# An antibody Fv against an HPt domain-containing protein

The target, an HPt domain-containing protein from Ruegeria profundi: MADLPLDADIFDTLQDTMGEGFVEDLVNTFLEEAPGLIKEMKAAMVVGDADKFRRGAHSLKSNANVFGATDLAKQARQLELGGLNSDNGPQIEALEDRYAEASAALIEWRDG

The starting antibody: VH: DVKLQESGGGSVKLGGSLKLSCVVSGFRFRYYDMSWVRQTPEKRLELVAVIKAGRSKTYYPDNVKGRFTISRDNAENTLYLQMSSLKSEDTALYYCARLNPVSYSLDYWGQGTSVTVSS VL: DIQLTQSPASLAVSLGQRATISCRASQSFSPADYGGMHWYQHKPGQPPKLLIKYNLLLSSGVPARFSGSGSGTDFTLNIHPVEEEDTATYYCQHSRGSTITFGGGTKLEIK

Modelled complex:
């Protein structure tokens, strides 16, 4: 069965609470900023900046939770809690996959 | 677990048409941008087409624009390339590949399907 | 459009030595680009395999003897120590928007 990248109850509640136009603005901001957060986390890995790495993961986790992108939020949380470590390469690859799925679903909602 | 399998290659005459398919599994296909890339007999890699997830916007380099059409069937997990008005320079090994949403690198590739255009 | 020029076109390296493959971009990457330079290994009879993202991050399963260096318009793939299994053609790649550009390739042979 295909898993949905957005929790429908969370996303529908967001729309009901804030209005469709406001949610569209939030989606546009997320799509604009999230790739940069991921790139900054990668840069932090190179220079060993553990604080910047965790802050990027935290921001992505918080933003993903707003939309109900639960799998993306879980992956970001793992990176936030674990910090810099030898598993970061595979963890970032998984994060990017969860971002692809969440972002495509948000675009589909916005443009549909 | 990610698998991409191309098919539909073969020999075709100048000016002819051919449709390639790529069946995928191991990922949520509808949410990923996809591409066709070809390797020429000179061993150069060239982008052929991109199709975006969601609304399926497409992108073509000038040398195939108007002759090739990339499309997708999300229900069948299948990517397509319709080629028309084929030229000798279209002879190549054609790959489908998945695009990474952050880097726009090609993180998974199929085995390729061979297209030969002859006079 | 950004052009990528790889050099050399081919090289032969003794087992255990260092192989150095260069990729030069016709202009530096702007903030509007997706980012860095990526590297692929293409062995005969196999599909291309993504080795390095952003000239820095190894893909899963890629051995540590592969590394990237360089910045600006000049990027280098290094292989040290070279193993028999590294016989392949190597390509650099960059994306700007939906435009994907590859270098011309470098064939590596192990002596």
């Amino acid at each position: 069965m295909a898993d949905l990248p957005l929790d429908a109850d969370i996303f529908d509640t967001l729309q009901d609470t804030m209005g469709e136009g406001f949610v569209e603005d939030l989606v546009n901001t997320f799509l604009e900023e999230a790739p940069g957060l991921i790139k900054e986390m990668k840069a932090a890995m190179v220079v060993g900046d553990a604080d910047k790495f965790r802050r990027g993961a935290h921001s992505l986790k918080s933003n993903a939770n707003v939309f109900g992108a639960t799998d993306l939020a879980k992956q970001a949380r793992q990176l936030e809690l674990g910090g810099l470590n030898s598993d970061n390469g595979p963890q970032i690859e998984a994060l990017e996959d969860r971002y692809a799925e969440a972002s495509a679903a948000l675009i589909e909602w916005r443009d549909g | 677990d990610v698998k991409l399998q191309e098919s539909g290659g073969g020999s075709v005459k100048l000016g002819g048409s051919l449709k390639l398919s790529c069946v995928v599994s191991g990922f949520r296909f509808r949410y990923y941008d996809m591409s066709w890339v070809r390797q020429t007999p000179e061993k150069r890699l060239e982008l052929v087409a991109v199709i975006k997830a969601g609304r399926s916007k497409t992108y073509y380099p000038d040398n195939v624009k108007g002759r090739f059409t990339i499309s997708r069937d999300n229900a069948e997990n299948t990517l397509y390339l319709q080629m028309s008005s084929l030229k000798s320079e279209d002879t190549a090994l054609y790959y489908c590949a998945r695009l990474n949403p952050v880097s726009y690198s090609l993180d998974y590739w199929g085995q390729g399907t061979s297209v030969t255009v002859s006079s | 459009d950004i052009q990528l020029t790889q050099s050399p076109a081919s090289l032969a390296v003794s087992l255990g030595q260092r192989a150095t493959i260069s990729c030069r971009a016709s202009q530096s990457f702007s903030p509007a680009d997706y980012g860095g330079m990526h590297w692929y290994q293409h062995k005969p009879g196999q599909p291309p395999k993504l080795l390095i993202k952003y000239n820095l991050l190894l893909s899963s399963g890629v051995p540590a003897r592969f590394s990237g260096s360089g910045s600006g318009t000049d990027f280098t793939l290094n292989i040290h120590p070279v193993e028999e299994e590294d016989t392949a053609t190597y390509y650099c790649q960059h994306s700007r928007g939906s435009t994907i550009t590859f270098g011309g390739g470098t064939k590596l042979e192990i002596k």

The site is mostly helical. One stretch, from Pro35 to Val46, mixes nonpolar residues with lysines. Another, from Glu93 to Asp111, sets acidic side chains around Tyr99 and several alanines, and a loop adds Asp3, Leu4 and Pro5.

Binder residues are marked HC (heavy chain) or LC (light chain) and numbered sequentially along each chain; unmarked residues are the target's. None of these antibodies has been made or assayed, so every structure and outcome is a prediction.

## The acidic helix and its neighbors

What happens if HC arginine 98 changes to lysine and LC glycine 35 to serine? The arginine forms a salt bridge with Asp97, and the glycine grazes Lys39. Predicted affinity decreases, and the complex cannot be modelled reliably. Lysine keeps the charge but may miss arginine's reach and forked hydrogen bonding, though the serine could equally be responsible.

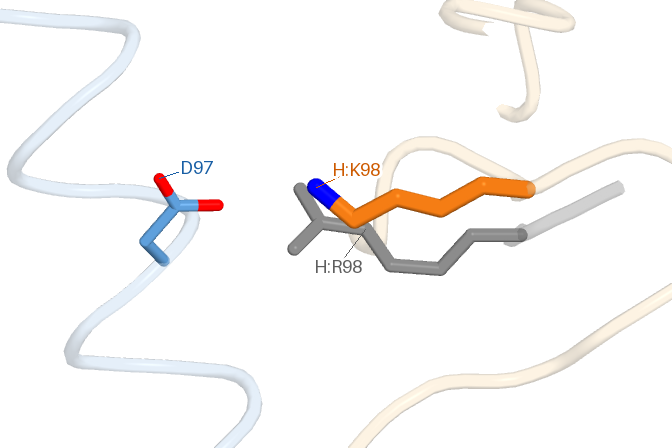
HC arginine 98 to lysine beside Asp97, with the old side chain gray, the new one orange and the target blue. In every panel, a dashed line is a polar contact in that particular model; the text counts only contacts that most of the models share.

Back at the start, how about HC tyrosine 31 to threonine with LC leucine 58 to valine? The tyrosine lies against Pro5, Glu101, Ala104 and Ala105, while the leucine only brushes Glu93. The pair is predicted to be very harmful, leaving no dependable structure. Threonine is probably too small to cover that patch.

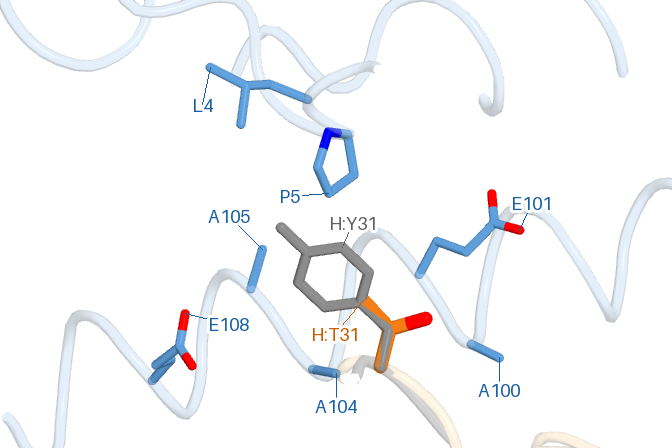
HC tyrosine 31 to threonine near Pro5, Glu101, Ala104 and Ala105, with the variant overlaid on the earlier pose.

Suppose HC arginine 98 to lysine comes with HC proline 101 to glutamine and LC serine 59 to threonine? Besides the Asp97 bridge, this involves the proline's contact with Tyr99 and Ala100 and the serine's faint one with Glu93. Predicted affinity decreases sharply, and the binder's placement is uncertain. Losing proline may loosen the third HC loop.

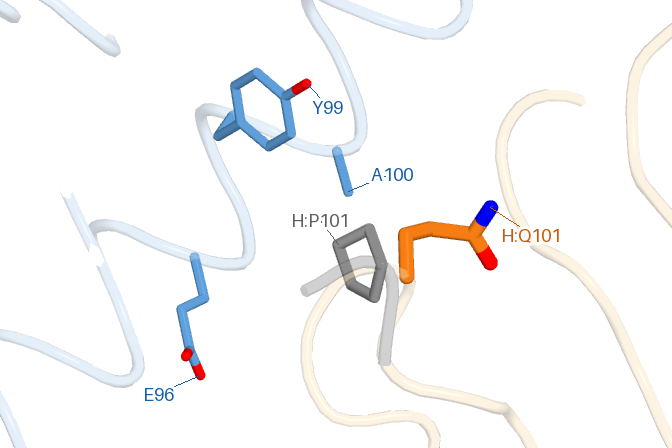
HC proline 101 to glutamine near Glu96, Tyr99 and Ala100.

What of HC tyrosine 31 to methionine, LC leucine 56 to alanine and LC leucine 57 to tryptophan? The tyrosine covers the Pro5 patch, and the leucines meet Val46 and Lys42 respectively. This design is predicted to be very harmful and yields no trustworthy complex. Flexible methionine may replace a flat ring poorly, but either LC change could also disturb the fit.

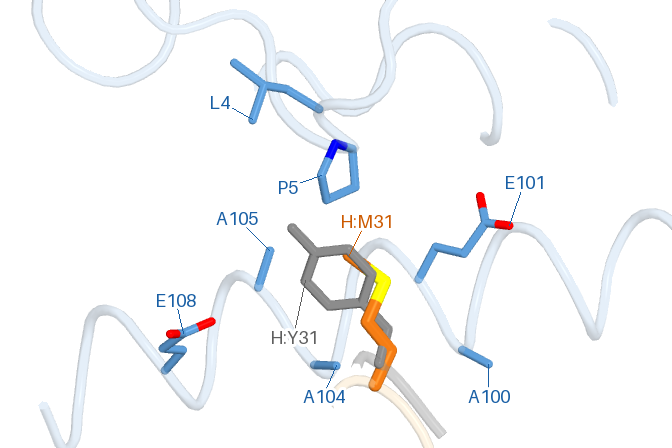
HC tyrosine 31 to methionine near Pro5, Glu101, Ala104 and Ala105.

Now, what about HC arginine 55 to lysine and HC proline 101 to phenylalanine? The arginine rests on Asp111 and hydrogen-bonds to its backbone; the proline sits on Tyr99 and Ala100. Predicted affinity decreases greatly, with no clear binding arrangement. Phenylalanine may be too bulky for the proline's place.

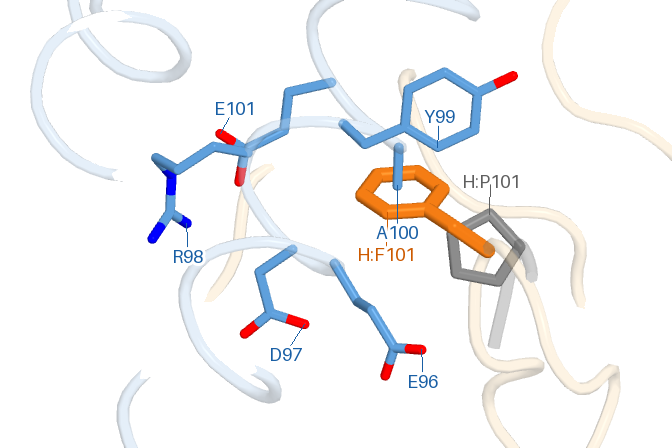
HC proline 101 to phenylalanine near Glu96, Tyr99 and Ala100, with the variant overlaid on the earlier pose.

## Across both helical stretches

Where do HC tyrosine 32 to arginine, HC valine 102 to serine and LC leucine 56 to isoleucine lead? The tyrosine touches Ala100, the leucine touches Val46, and the valine nestles among Ile38, Lys39, Glu96 and Tyr99. The combination is predicted to be harmless but no real gain, so the start remains the best design so far.

HC Arg32 keeps Ala100 and adds a salt bridge to Asp97, and LC Ile56 keeps Val46, but HC Ser102 retains only Glu96. Elsewhere, contacts with Tyr99, Lys39 and Lys42 lapse, and HC Arg28 nears the target's like-charged Arg98. The new bridge plausibly offsets these costs.

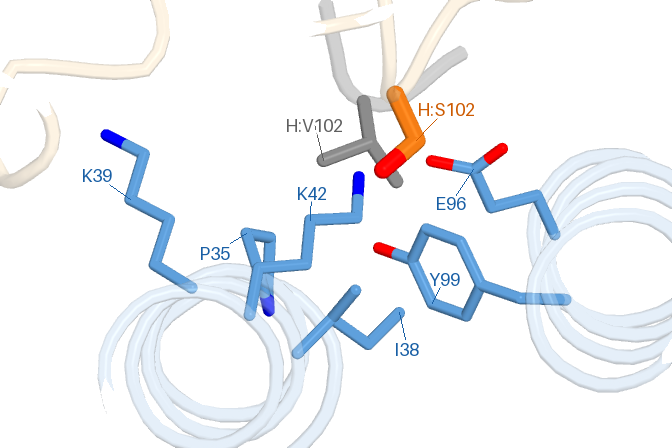
HC valine 102 to serine among Ile38, Lys39, Glu96 and Tyr99.

What if HC tyrosine 31 to threonine is paired with LC glycine 35 to serine? The tyrosine spans Pro5 to Ala105, and the glycine skims Lys39. Predicted affinity decreases steeply, and the pose is unresolved. Both changes have appeared in other weakened designs, so either may contribute.

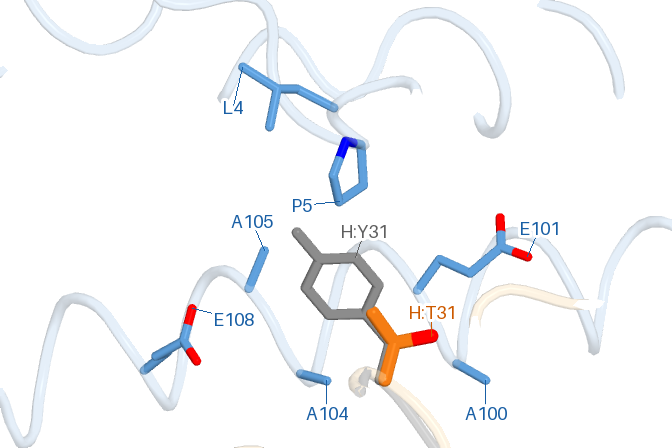
HC tyrosine 31 to threonine near Pro5, Ala104 and Ala105, with the variant overlaid on the earlier pose.

And HC proline 101 to glutamine with LC glycine 35 to phenylalanine? These residues meet Tyr99 and Ala100 and, lightly, Lys39. The pairing is predicted to be very harmful, again without a reliable structure. Proline and glycine both have unusual backbone preferences, so loop shape may suffer.

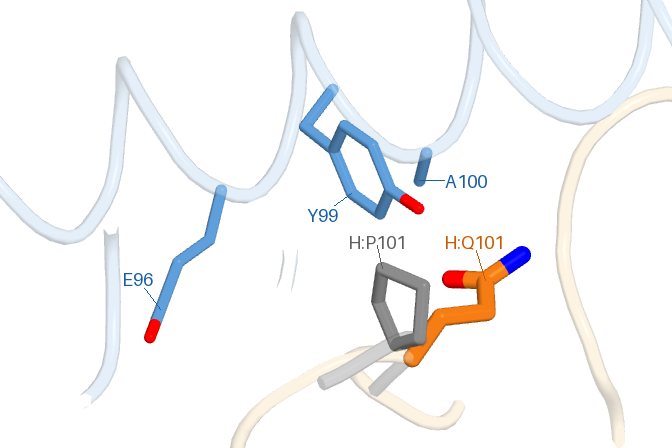
HC proline 101 to glutamine beside Glu96, Tyr99 and Ala100.

How does the binder respond to HC arginine 30 to serine with LC leucine 56 to isoleucine? The arginine pairs with Glu108, and the leucine lies on Val46. There is a large decrease in predicted affinity, and no convincing complex. Since the isoleucine appeared earlier in a harmless combination, losing the salt bridge is the likelier cause.

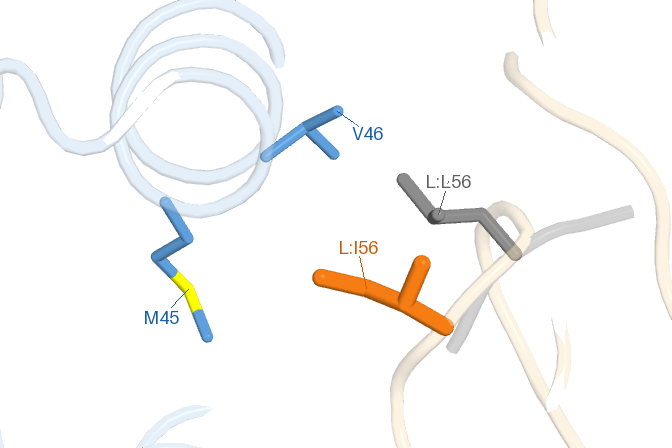
LC leucine 56 to isoleucine near Met45 and Val46.

What follows from HC tyrosine 32 to phenylalanine and LC leucine 57 to phenylalanine? The tyrosine contacts Ala100, and the leucine contacts Lys42. Predicted affinity increases greatly, making this the best design so far.

HC Phe32 lies against Asp97 and Glu101 as well as Ala100, and LC Phe57 reaches Val46 as well as Lys42. HC Arg55 moves its hydrogen bond from the backbone of Asp111 to that of Glu108. The rings probably cover more nonpolar surface, including the carbon stems of charged side chains, though their shares cannot be separated.

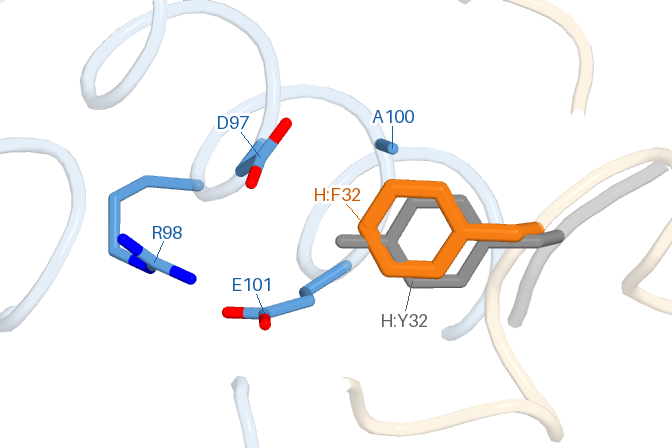
HC tyrosine 32 to phenylalanine near Asp97, Ala100 and Glu101.

With both phenylalanines kept, what do HC tyrosine 31 to arginine, LC lysine 53 to arginine and LC tyrosine 54 to glutamate do? Here HC Tyr31 touches Pro5, Glu101 and Ala104, LC Lys53 bridges to Glu93 while close to Lys42, and LC Tyr54 leans on Lys39 and Lys42. The set is predicted to be very harmful, and its pose is unsettled. Complementary charges may not make up for removing the rings.

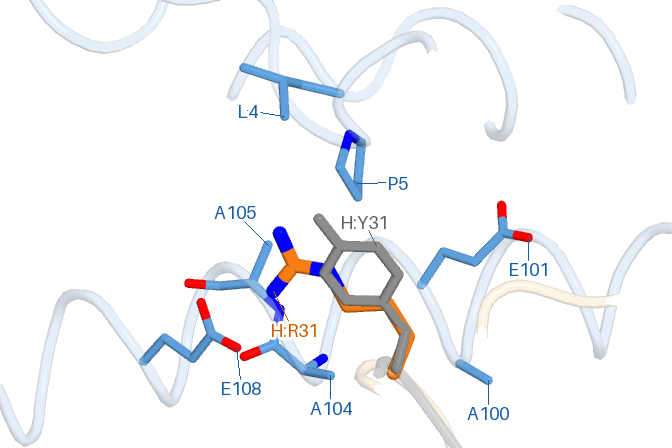
HC tyrosine 31 to arginine near Pro5, Glu101 and Ala104, with the variant overlaid on the earlier pose.

## The central contacts and the rim

What about HC lysine 52 to threonine, HC valine 102 to isoleucine and LC tyrosine 34 to leucine? The lysine has no lasting target contact, the valine sits among Pro35, Ile38, Lys39, Glu96 and Tyr99, and the tyrosine just reaches Lys39. These changes are predicted to be helpful, and all are carried forward.

HC Ile102 keeps the same neighbors, LC Leu34 settles against Lys39, and HC Thr52 stays clear of the target. Snugger packing may outweigh the costs: HC Arg55 loses its hydrogen bond, LC Tyr54 leaves Lys39, and HC Arg28 approaches the target's Arg98.

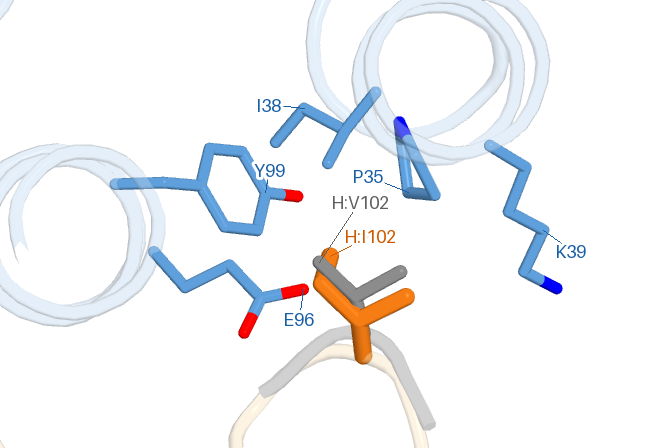
HC valine 102 to isoleucine among Pro35, Ile38, Lys39, Glu96 and Tyr99.

From there, what comes of HC asparagine 100 to serine and HC proline 101 to arginine? The asparagine hydrogen-bonds to Glu96, and the proline rests on Glu96, Tyr99 and Ala100. Predicted affinity decreases.

HC Arg101 hydrogen-bonds to Ser103 and the Ala100 backbone and touches Ala104, while LC Phe57 gains Ala43. But HC Ser100 holds no steady contact, HC Ile102 slips off Ile38 and Lys39, and LC Lys53 loses Glu93. The new bonds seem to come at the expense of the central fit.

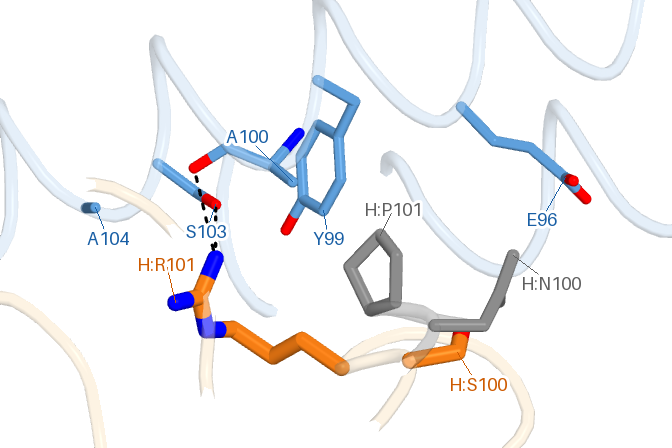
HC proline 101 to arginine and HC asparagine 100 to serine near Glu96, Tyr99, Ala100, Ser103 and Ala104.

How does the best design so far take HC tyrosine 31 to phenylalanine with HC arginine 98 to tyrosine? The former covers Pro5, Glu101, Ala104 and Ala105, and the latter pairs with Asp97. The changes are predicted to be very harmful, with no credible pose. The lost charge is a natural suspect, although the missing hydroxyl at HC 31 may matter too.

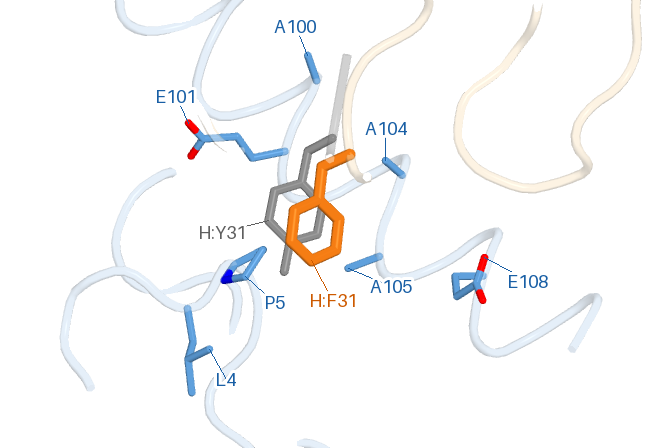
HC tyrosine 31 to phenylalanine near Pro5, Glu101, Ala104 and Ala105.

What about HC arginine 55 to serine and LC aspartate 33 to tyrosine? The arginine now has no stable target contact, and the aspartate hardly meets Lys39. Predicted affinity increases, and both changes stay. HC Ser55 touches Asp111, LC Tyr33 lies on Ala43, and HC Arg28 is no longer close to the target's Arg98. Underused positions apparently become useful packing.

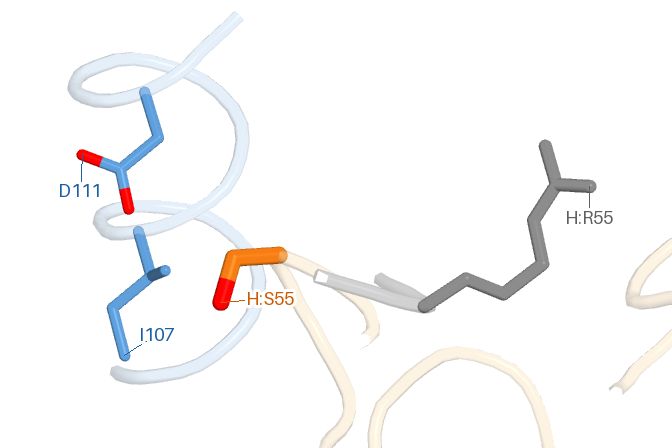
HC arginine 55 to serine near Ile107 and Asp111, with the old binder overlaid on the new pose.

## The whole interface

This last design is the best overall, with a confidently modelled interface and predicted affinity far above the start: VH: DVKLQESGGGSVKLGGSLKLSCVVSGFRFRYFDMSWVRQTPEKRLELVAVITAGSSKTYYPDNVKGRFTISRDNAENTLYLQMSSLKSEDTALYYCARLNPISYSLDYWGQGTSVTVSS VL: DIQLTQSPASLAVSLGQRATISCRASQSFSPAYLGGMHWYQHKPGQPPKLLIKYNLFLSSGVPARFSGSGSGTDFTLNIHPVEEEDTATYYCQHSRGSTITFGGGTKLEIK

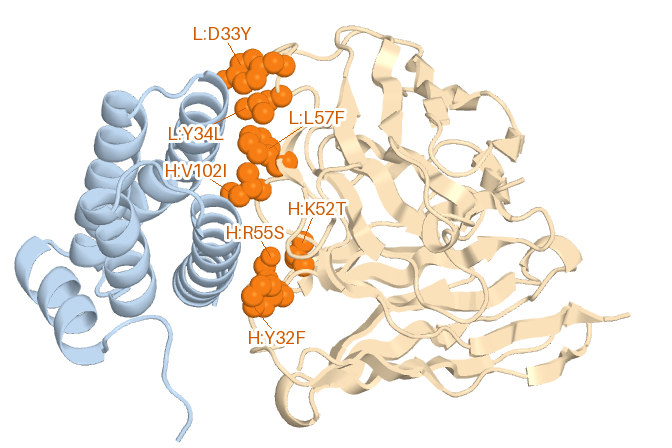
The final complex, with the target pale blue, the binder pale orange and the changed side chains as orange spheres.

What does this target want? Changes always come in groups here, so single positions are judged by inference. Along the acidic helix, the predictions favor positive partners: HC Arg28 for Glu101, HC Arg30 for Glu108, HC Arg98 for Asp97 and LC Lys53 for Glu93, with HC Asn100 hydrogen-bonding to Glu96.

Between the charges, they favor rings and compact nonpolar side chains: HC Tyr31 over Pro5 and the alanines, HC Phe32 and HC Pro101 on Ala100, and HC Ile102 between Ile38 and Tyr99. On the lysine-bearing stretch, they favor LC Leu34 on Lys39, LC Tyr33 on Ala43, LC Tyr54 on Lys42, and LC Phe57 across Lys42, Met45 and Val46. A small serine suffices at HC 55.

The predictions argue against replacing HC Tyr31, HC Arg98, HC Pro101 or LC Gly35, and, on thinner evidence, HC Arg30. Every design that does so has lower predicted affinity, even when the replacement looks conservative.